Researcher: The target is a putative pterin-4-alpha-carbinolamine dehydratase from Pseudomonadota. The site covers its C-terminal helix and tail, along with a neighbouring strand and loop, and the binder is an antibody Fv.

Target sequence: MPILLDDNALKVLKSEQTSWSFETDGRGMNIELKFDGFPSAIGFIMQVAIIADKMNHHPEWSNVYSTVKIRLTTHDAGGITDLDEALAKKIDKIALQLGAISI

Starting design: VH: QVQLVESGPEMRKPGESLKISCKTSGYSFTNSRVAWVRQLPGKGLQWMGIIFPSDSDARYHPSVQGHVTMSTDSSLTTAYLQWSSLKASDTGIYYCARPDPSTRPSHELASWGQGTLVTVSS VL: DIQLTQSPDSLAVSLGERATINCKSSQSLFFNPTKKSWLAWYQHKSGQPPKLLFFWASTRASGVSDRFSGSGSGTDFTLTIDNLQAEDVALYYCQHYQSVPYNFGQGTKLEIK

Predicted complex (target, then binder):
């Protein structure tokens, strides 16, 4: 069962995940990633998809050429949960491994 | 072996245009990135921006946004830095540089061109 | 934007001695997933392009003498040159690469005393 992040947990997440932008209503978090080329962007998407499937927790995302935009939220909880935090940390690692720049 | 060879020194007057080049070899140009770094007289190194040849997407330091244009030609494996109207304050040395993809995660500038001296004076 | 401040602006050190150059970031460069910081060091000698010395603050680039060391994390970083040699006379720069723009520090001029 996903657990909505309390104010302290959210404050810590914001301070540690400076590449992510947090929605003013607290419902979601967003990142824009730029890769060297389309193959790297697709490779990133596939690796994240595998993790998202295992977690049964999926991002809202789009891809245009070598850019990937991602929004994380937990609809049932009405905000950012421990699942969003866990997936964001995995996304950060995979993005790094594939040489992404956060915009 | 990765190499970046820049075009030769340039002399211009204020208001003139200029396009300098950075010819690359020894790696996959299309799926890479190229940064531009300058040194103005009496100043340190300044990161100017980065361009991704795959889609010609460029990101600029705010101090040069709107003043310079970065571009690439993948058939020539060449990156370009261009001014439509030079200022005397553009006088300086301009380097192209790129990260080494083998030093993951690679954003640091491992390979550098020799530099292009641009002189802008009346 | 993240700003880097180096200290000192210049220093003179006797041959064979230790030189210490500091770099302070306006915000933390620590990247929790890897436990490393988004910082590089460069050497810039007159008439040559800059040369990468360290990345991830403390990881030595290929071809860099073991007399050089990089240390620090978060906001405070140090470049140390042991057993100073004449060929070490140069300008030294830190640079972050956490988010664009990837600003350099203002530079530190190292001279032989």
């Amino acid at each position: 069962m996903p657990i909505l992040l309390d104010d302290n947990a959210l404050k810590v997440l914001k301070s540690e995940q400076t590449s992510w932008s947090f929605e003013t209503d607290g419902r979601g978090m967003n990142i824009e990633l730029k890769f060297d080329g389309f193959p790297s962007a697709i490779g990133f998407i596939m690796q994240v998809a595998i993790i998202a499937d295992k977690m049964n927790h999926h991002p809202e995302w789009s891809n245009v050429y070598s850019t990937v935009k991602i929004r994380l939220t937990t609809h049932d909880a009405g905000g950012i949960t421990d699942l969003d935090e866990a997936l964001a940390k995995k996304i950060d690692k995979i993005a790094l491994q594939l040489g992404a720049i956060s915009i | 072996q990765v190499q970046l060879v820049e075009s030769g020194p340039e002399m211009r007057k204020p208001g003139e245009s200029l396009k300098i080049s950075c010819k690359t070899s020894g790696y996959s140009f299309t799926n890479s990135r190229v940064a531009w770094v300058r040194q103005l007289p009496g100043k340190g190194l300044q990161w100017m921006g980065i361009i991704f040849p795959s889609d010609s997407d460029a990101r600029y330091h705010p101090s040069v946004q709107g003043h310079v244009t970065m571009s690439t030609d993948s058939s020539l494996t060449t990156a370009y830095l261009q001014w439509s109207s030079l200022k005397a304050s553009d006088t300086g040395i301009y380097y192209c540089a790129r990260p080494d993809p083998s030093t993951r995660p690679s954003h640091e500038l491992a390979s550098w061109g020799q530099g292009t001296l641009v002189t802008v004076s009346s | 934007d993240i700003q880097l401040t180096q200290s000192p602006d210049s220093l003179a050190v006797s041959l064979g001695e230790r030189a210490t150059i500091n770099c302070k970031s306006s915000q933390s460069l620590f990247f929790n997933p890897t436990k490393k910081s988004w910082l590089a060091w460069y050497q810039h000698k007159s008439g040559q392009p800059p040369k990468l010395l360290f990345f991830w603050a403390s990881t030595r680039a290929s071809g860099v003498s073991d007399r050089f060391s990089g240390s620090g994390s978060g906001t405070d970083f140090t470049l140390t040159i042991d057993n100073l040699q004449a060929e070490d006379v140069a300008l030294y720069y830190c640079q972050h690469y956490q988010s664009v723009p990837y600003n350099f520090g203002q530079g530190t001029k190292l001279e032989i005393k």

How do they meet?

Modeller: Every structure and outcome here is computed, and nothing is measured. Numbering is sequential along each chain; binder residues carry VH or VL, and all others are the target's. VH Arg33 pairs with Asp36, VH Asp55 and VH Asp57 pair with Lys34, and VH Phe52 lies against Lys34, Phe35 and Ile101. Aromatic VL side chains gather around Leu96 on the helix.

Researcher: What does arginine in place of VH His107, in CDR-H3, do?

Modeller: Predicted binding is stronger, and this mutant becomes the working design. Arginine keeps histidine's hydrogen bond to the Ala100 backbone and its packing against Ile101, but leaves Gly99. Nearby, VH Arg104 gains hydrogen bonds to the Leu96 and Gln97 backbones and takes over from VH Pro105 against Leu96. Which change matters is unclear.

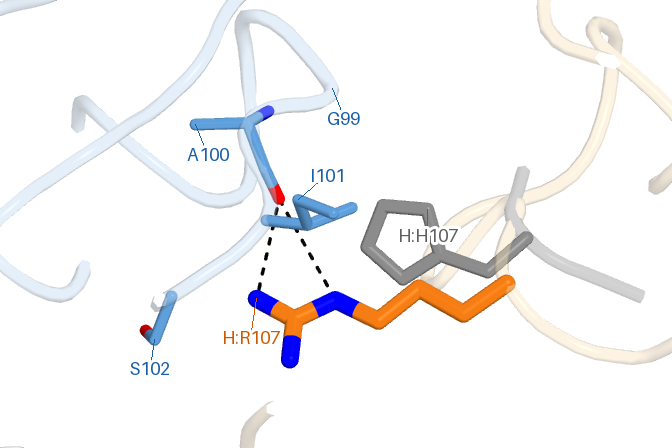
Arginine in place of VH His107 is shown near Ala100 and Ile101, with the old side chain gray, the new one orange and target residues blue. Only one of the repeated predictions is pictured each time, with dashes for its possible hydrogen bonds; the discussion ignores those that don't recur across predictions.

Researcher: What about asparagine in place of VH Asp55, tyrosine in place of VH Asp57 and lysine in place of VL Gln98?

Modeller: The calculation strongly disfavors this mutant, and its placement is uncertain. Both CDR-H2 aspartates form salt bridges with Lys34, while the glutamine contacts Thr18. Removing the negative charges is a plausible cause, though not an isolated one.

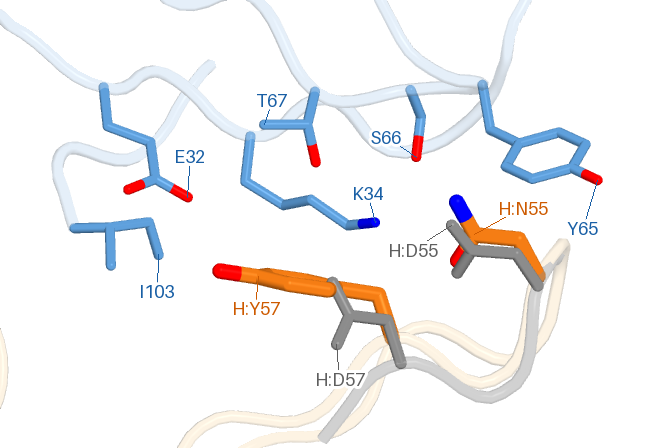
Asparagine in place of VH Asp55 and tyrosine in place of VH Asp57 are overlaid on the earlier pose near Lys34 and Ser66.

Researcher: And asparagine in place of VH Asp57, glutamine in place of VH Arg104 and valine in place of VL Trp56?

Modeller: That is far inferior by the score, with no reliable pose. A salt bridge to Lys34, hydrogen bonds to the helix backbone and aromatic packing against Leu96 are all at stake together.

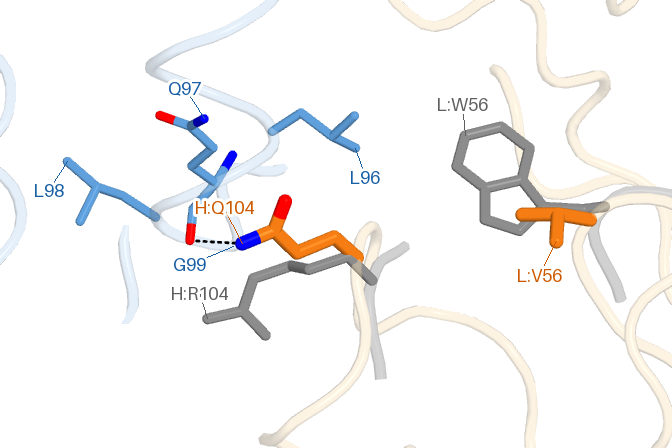
Glutamine in place of VH Arg104 and valine in place of VL Trp56 appear near Leu96 and Gln97.

Researcher: What follows from histidine in place of VL Asn32, lysine in place of VL Gln98 and isoleucine in place of VL Val100?

Modeller: The mutant is superior by the score, and all three join the working design. Histidine rests against Glu16, which asparagine only grazes. Lysine keeps the hydrogen bond to Thr18 but loses the packing there. Isoleucine meets Ile101, whereas valine makes a backbone hydrogen bond with Ser102. The new packing may outweigh the losses, which include a salt bridge from VH Arg59 to Glu32.

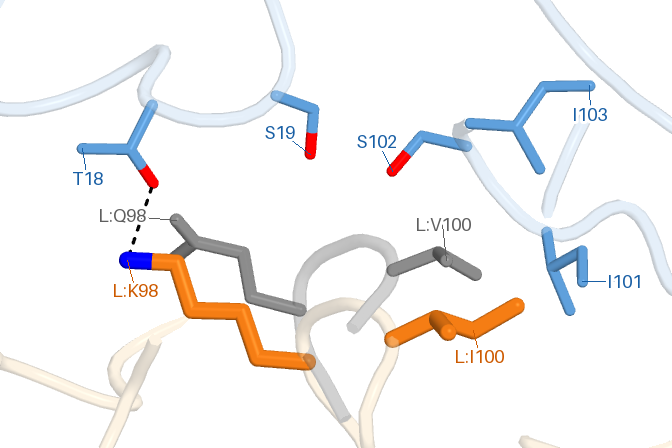
Lysine in place of VL Gln98 and isoleucine in place of VL Val100 appear near Thr18 and Ile101.

Researcher: How about glycine in place of VH Asn31, tyrosine in place of VH Ser32 and glycine in place of VH Arg107?

Modeller: Predicted binding is weaker. The CDR-H1 positions remain marginal to Asp36, while VH Gly107 loses arginine's hold on Ala100 and Ile101, the likeliest cost.

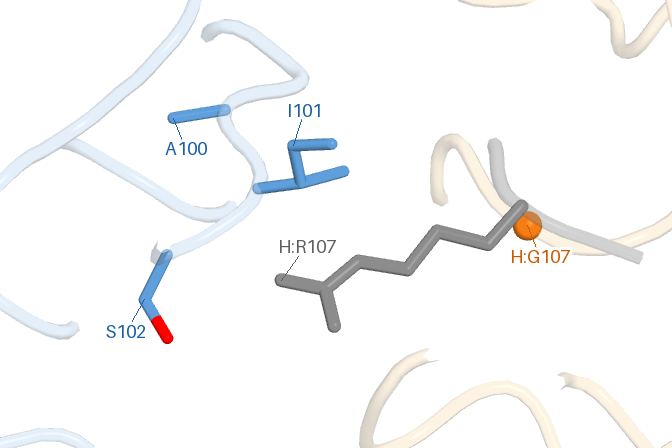
Glycine in place of VH Arg107 is shown with Ala100, Ile101 and Ser102.

Researcher: And leucine in place of VH Pro53, in CDR-H2?

Modeller: It is about level by the score, so the working design stays. Neither residue keeps contact with the target, and VH Asp55 loses its hydrogen bond to Ser66 at little apparent cost.

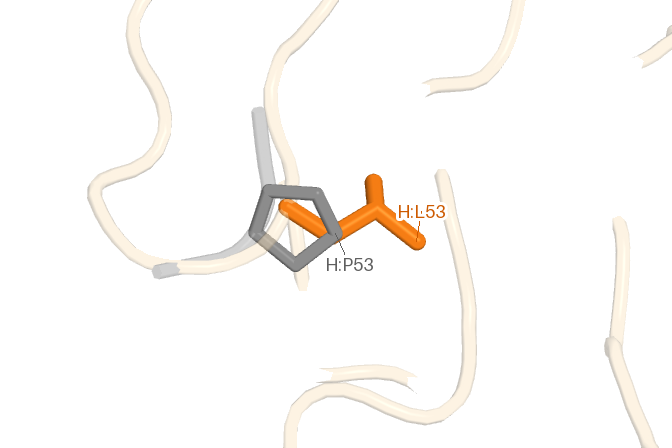
Leucine in place of VH Pro53 is shown with no target residue near enough to draw.

Researcher: What about histidine in place of VH Arg33, lysine in place of VH Arg59 and aspartate in place of VL Ile100?

Modeller: Predicted binding is much weaker, and no dependable arrangement emerges. In the working design, VH Arg33 pairs with Asp36, VH Arg59 lies against Ile103, and VL Ile100 meets Ile101. Disturbing any of these could contribute.

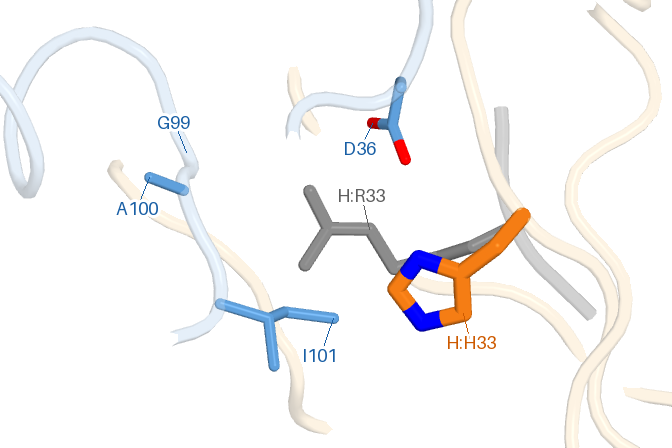
Histidine in place of VH Arg33 appears with Asp36, Gly99 and Ile101.

Researcher: And histidine in place of VH Arg33 alone?

Modeller: It too is heavily disfavored by the calculation, so this substitution suffices for a large loss. The salt bridge to Asp36 and the hydrogen bond to the Gly99 backbone give way to a faint touch on Ile101. Histidine, shorter and mostly neutral, presumably cannot link loop and tail.

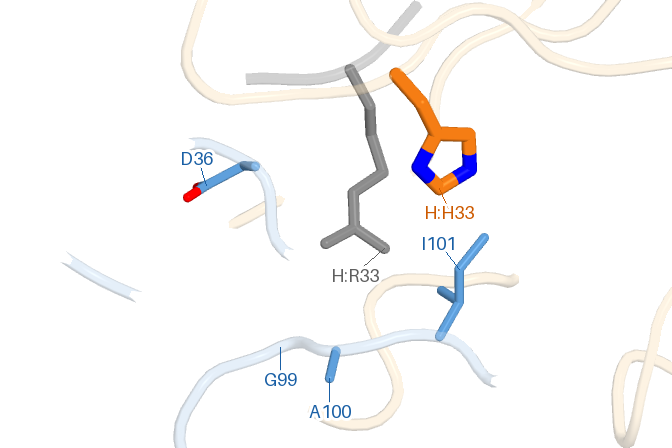
Histidine in place of VH Arg33 is shown near Asp36, Gly99, Ala100 and Ile101.

Researcher: What does glutamine in place of VH Arg104 do by itself?

Modeller: Predicted binding is essentially unchanged, and arginine stays. Glutamine still packs against Gln97 but gives up Leu96 and the hydrogen bonds to the helix backbone. Those contacts therefore look dispensable, and the earlier mutant containing this substitution probably suffers from its other changes.

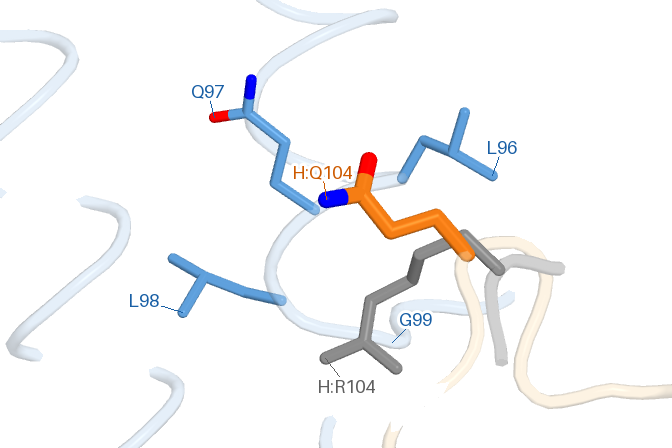
Glutamine in place of VH Arg104 appears beside Leu96 and Gln97.

Researcher: And lysine in place of VH Pro105?

Modeller: This is inferior by the score. Proline skims Leu96, whereas lysine settles against Gln97. VH Arg104 leaves Gln97 and forms hydrogen bonds with Ser40 and Gly99, suggesting that proline's rigidity helps shape CDR-H3.

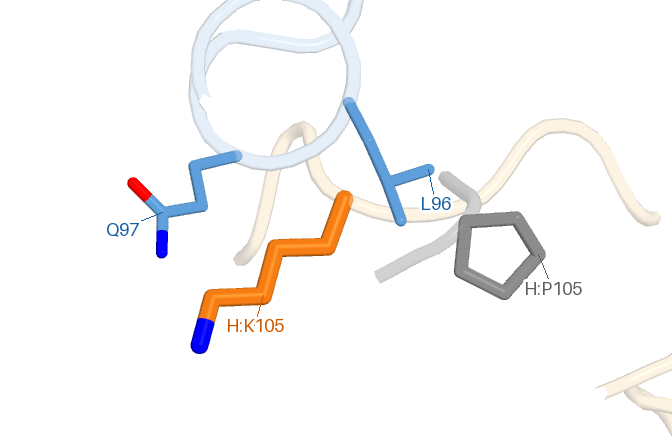
Lysine in place of VH Pro105 is shown near Leu96 and Gln97, with the old binder overlaid on the new pose.

Researcher: How about histidine in place of VH Ser32, serine in place of VH Arg33 and tyrosine in place of VL Pro33?

Modeller: The mutant is far inferior by the score and cannot be placed confidently. Serine cannot supply arginine's salt bridge to Asp36, which fits the histidine result at that position. Replacing VL Pro33, which sits against Lys93, may also matter.

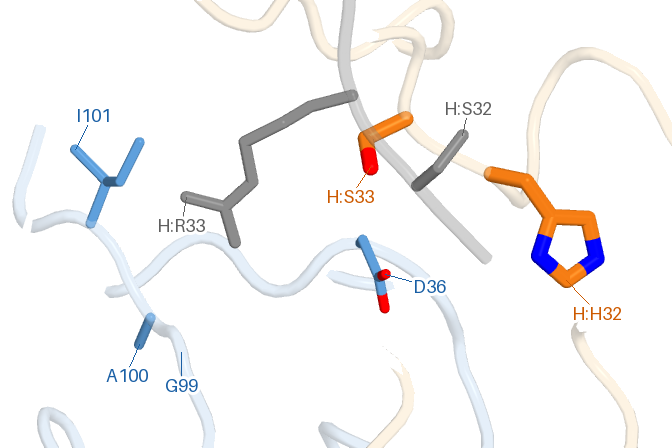
Serine in place of VH Arg33 and histidine in place of VH Ser32 appear near Asp36 and Gly99.

Researcher: What about glycine in place of VH Ser106, leucine in place of VL Phe30 and isoleucine in place of VL Thr34?

Modeller: The calculation favors this mutant, which becomes the working design. The first two positions have no lasting target contact before or after. Threonine brushes Leu96, and isoleucine brushes Lys93 as well. These contacts do not explain the gain.

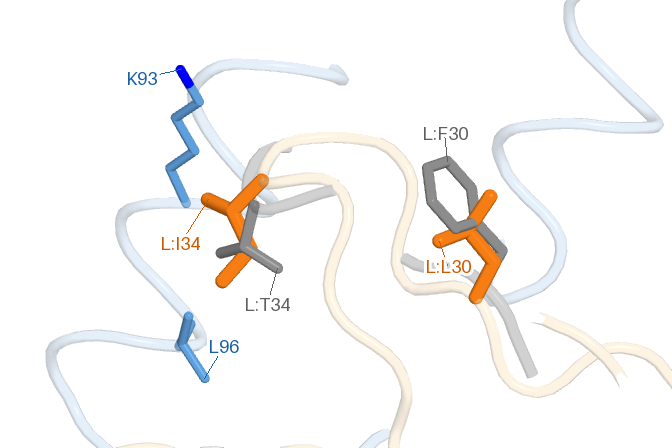
Isoleucine in place of VL Thr34 and leucine in place of VL Phe30 are shown with Lys93 and Leu96.

Researcher: And lysine in place of VH Thr30, aspartate in place of VH Ser54 and serine in place of VL Ile34?

Modeller: Together they make predicted binding weaker. VH Ser54 forms a hydrogen bond with the Asp36 backbone; aspartate lies against Gly37 instead, perhaps bringing like charges too close. VH Lys30 remains peripheral and VL Ser34 loses touch with the helix, so the cause may be shared.

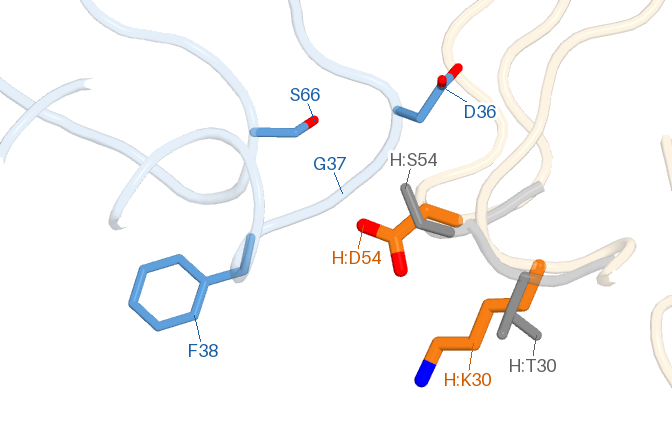
Aspartate in place of VH Ser54 and lysine in place of VH Thr30 appear near Asp36 and Gly37.

Researcher: What comes of tyrosine in place of VH Ser32, threonine in place of VL Ile34 and arginine in place of VL Trp38?

Modeller: The combination is strongly disfavored by the calculation. Tryptophan covers Leu96, but arginine finds no stable partner, and VH Arg104 also leaves Leu96. Tyrosine stays marginal and threonine packs against Lys93, so uncovering the hydrophobic leucine is the likeliest explanation.

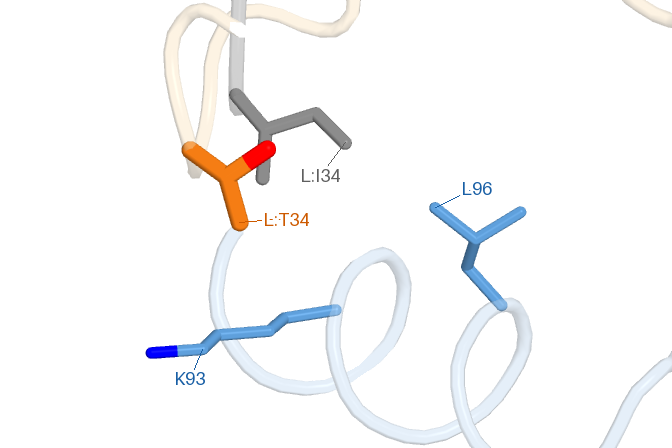
Threonine in place of VL Ile34 is shown with Lys93 and Leu96.

Researcher: And glutamate in place of VH Phe52?

Modeller: Predicted binding is far weaker, with no trustworthy pose. The CDR-H2 ring contacts Lys34, Phe35, Asp36 and Ile101. Glutamate probably fills that space poorly and brings negative charge close to Asp36.

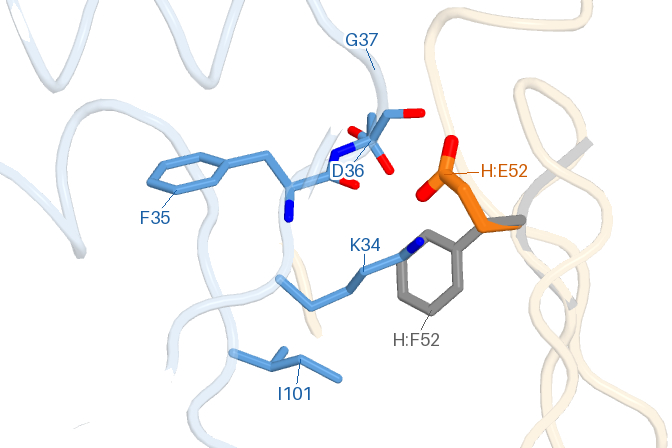
Glutamate in place of VH Phe52 is overlaid on the earlier pose near Lys34, Phe35, Asp36 and Ile101.

Researcher: What about serine in place of VH Asn31?

Modeller: The calculation has no clear preference, so asparagine stays. It only grazes Asp36, Gly37 and Pro39, and serine grazes just Asp36, consistent with a position at the rim.

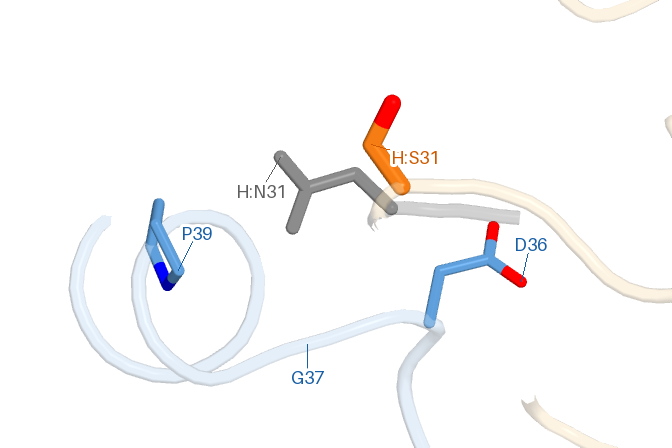
Serine in place of VH Asn31 appears with Asp36, Gly37 and Pro39.

Researcher: And tyrosine in place of VH Asn31, glutamine in place of VH Asp55 and serine in place of VL Ile100?

Modeller: By the score it is greatly inferior, and its pose is unresolved. Glutamine lacks the charge that pairs with Lys34, while the other two replaced residues touch the target only lightly. That points to the salt bridge without isolating it.

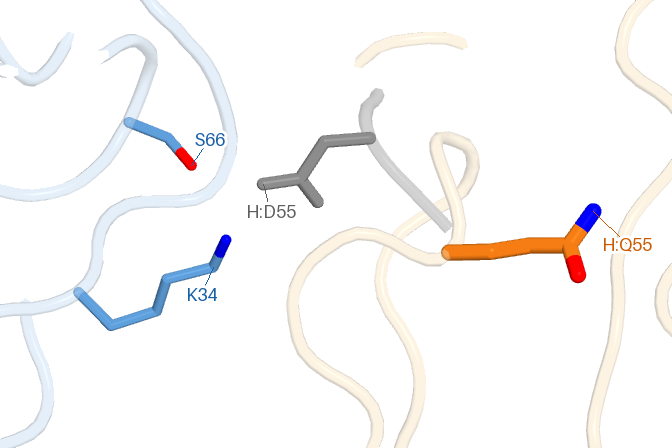
Glutamine in place of VH Asp55 is overlaid on the earlier pose near Lys34 and Ser66.

Researcher: Which design is best overall?

Modeller: It is the working design carrying VH Gly106, VH Arg107, VL Leu30, VL His32, VL Ile34, VL Lys98 and VL Ile100. Its predicted binding is far stronger than at the start, and its interface is confidently modelled.

Final design: VH: QVQLVESGPEMRKPGESLKISCKTSGYSFTNSRVAWVRQLPGKGLQWMGIIFPSDSDARYHPSVQGHVTMSTDSSLTTAYLQWSSLKASDTGIYYCARPDPSTRPGRELASWGQGTLVTVSS VL: DIQLTQSPDSLAVSLGERATINCKSSQSLLFHPIKKSWLAWYQHKSGQPPKLLFFWASTRASGVSDRFSGSGSGTDFTLTIDNLQAEDVALYYCQHYKSIPYNFGQGTKLEIK

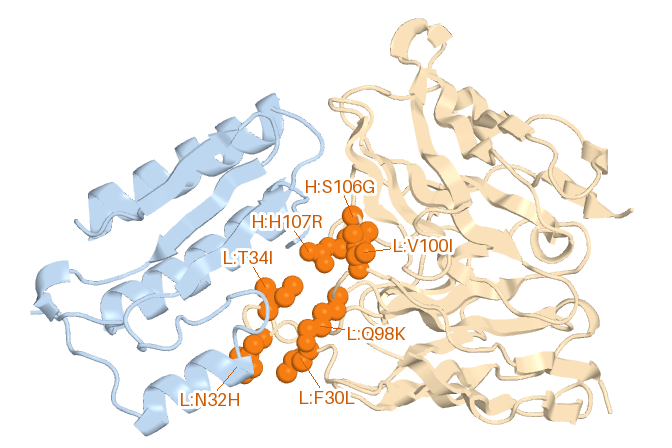
The whole complex shows the target in pale blue and the binder in pale orange, with side chains that differ from the start as orange spheres.

Researcher: So what does this target want from a binder?

Modeller: Single substitutions give the clearest evidence. The predictions favor the long, positive VH Arg33 between Asp36 and Gly99, the aromatic VH Phe52 against Phe35 and Ile101, VH Arg107 along the tail, and the rigid VH Pro105 in CDR-H3.

Less directly, they favor acidic VH Asp55 and VH Asp57 around Lys34, small polar VH Ser54 beside Asp36, and aromatic VL Trp38 and VL Trp56 over Leu96. The retained VL substitutions and VH Gly106 are supported only in groups. VH Asn31, VH Pro53 and VH Arg104 each tolerate the substitution tried alone. The predictions argue against shortening VH Arg33, neutralizing the partners of Lys34, adding acids near Asp36, or exchanging the interface's aromatic rings for charged side chains.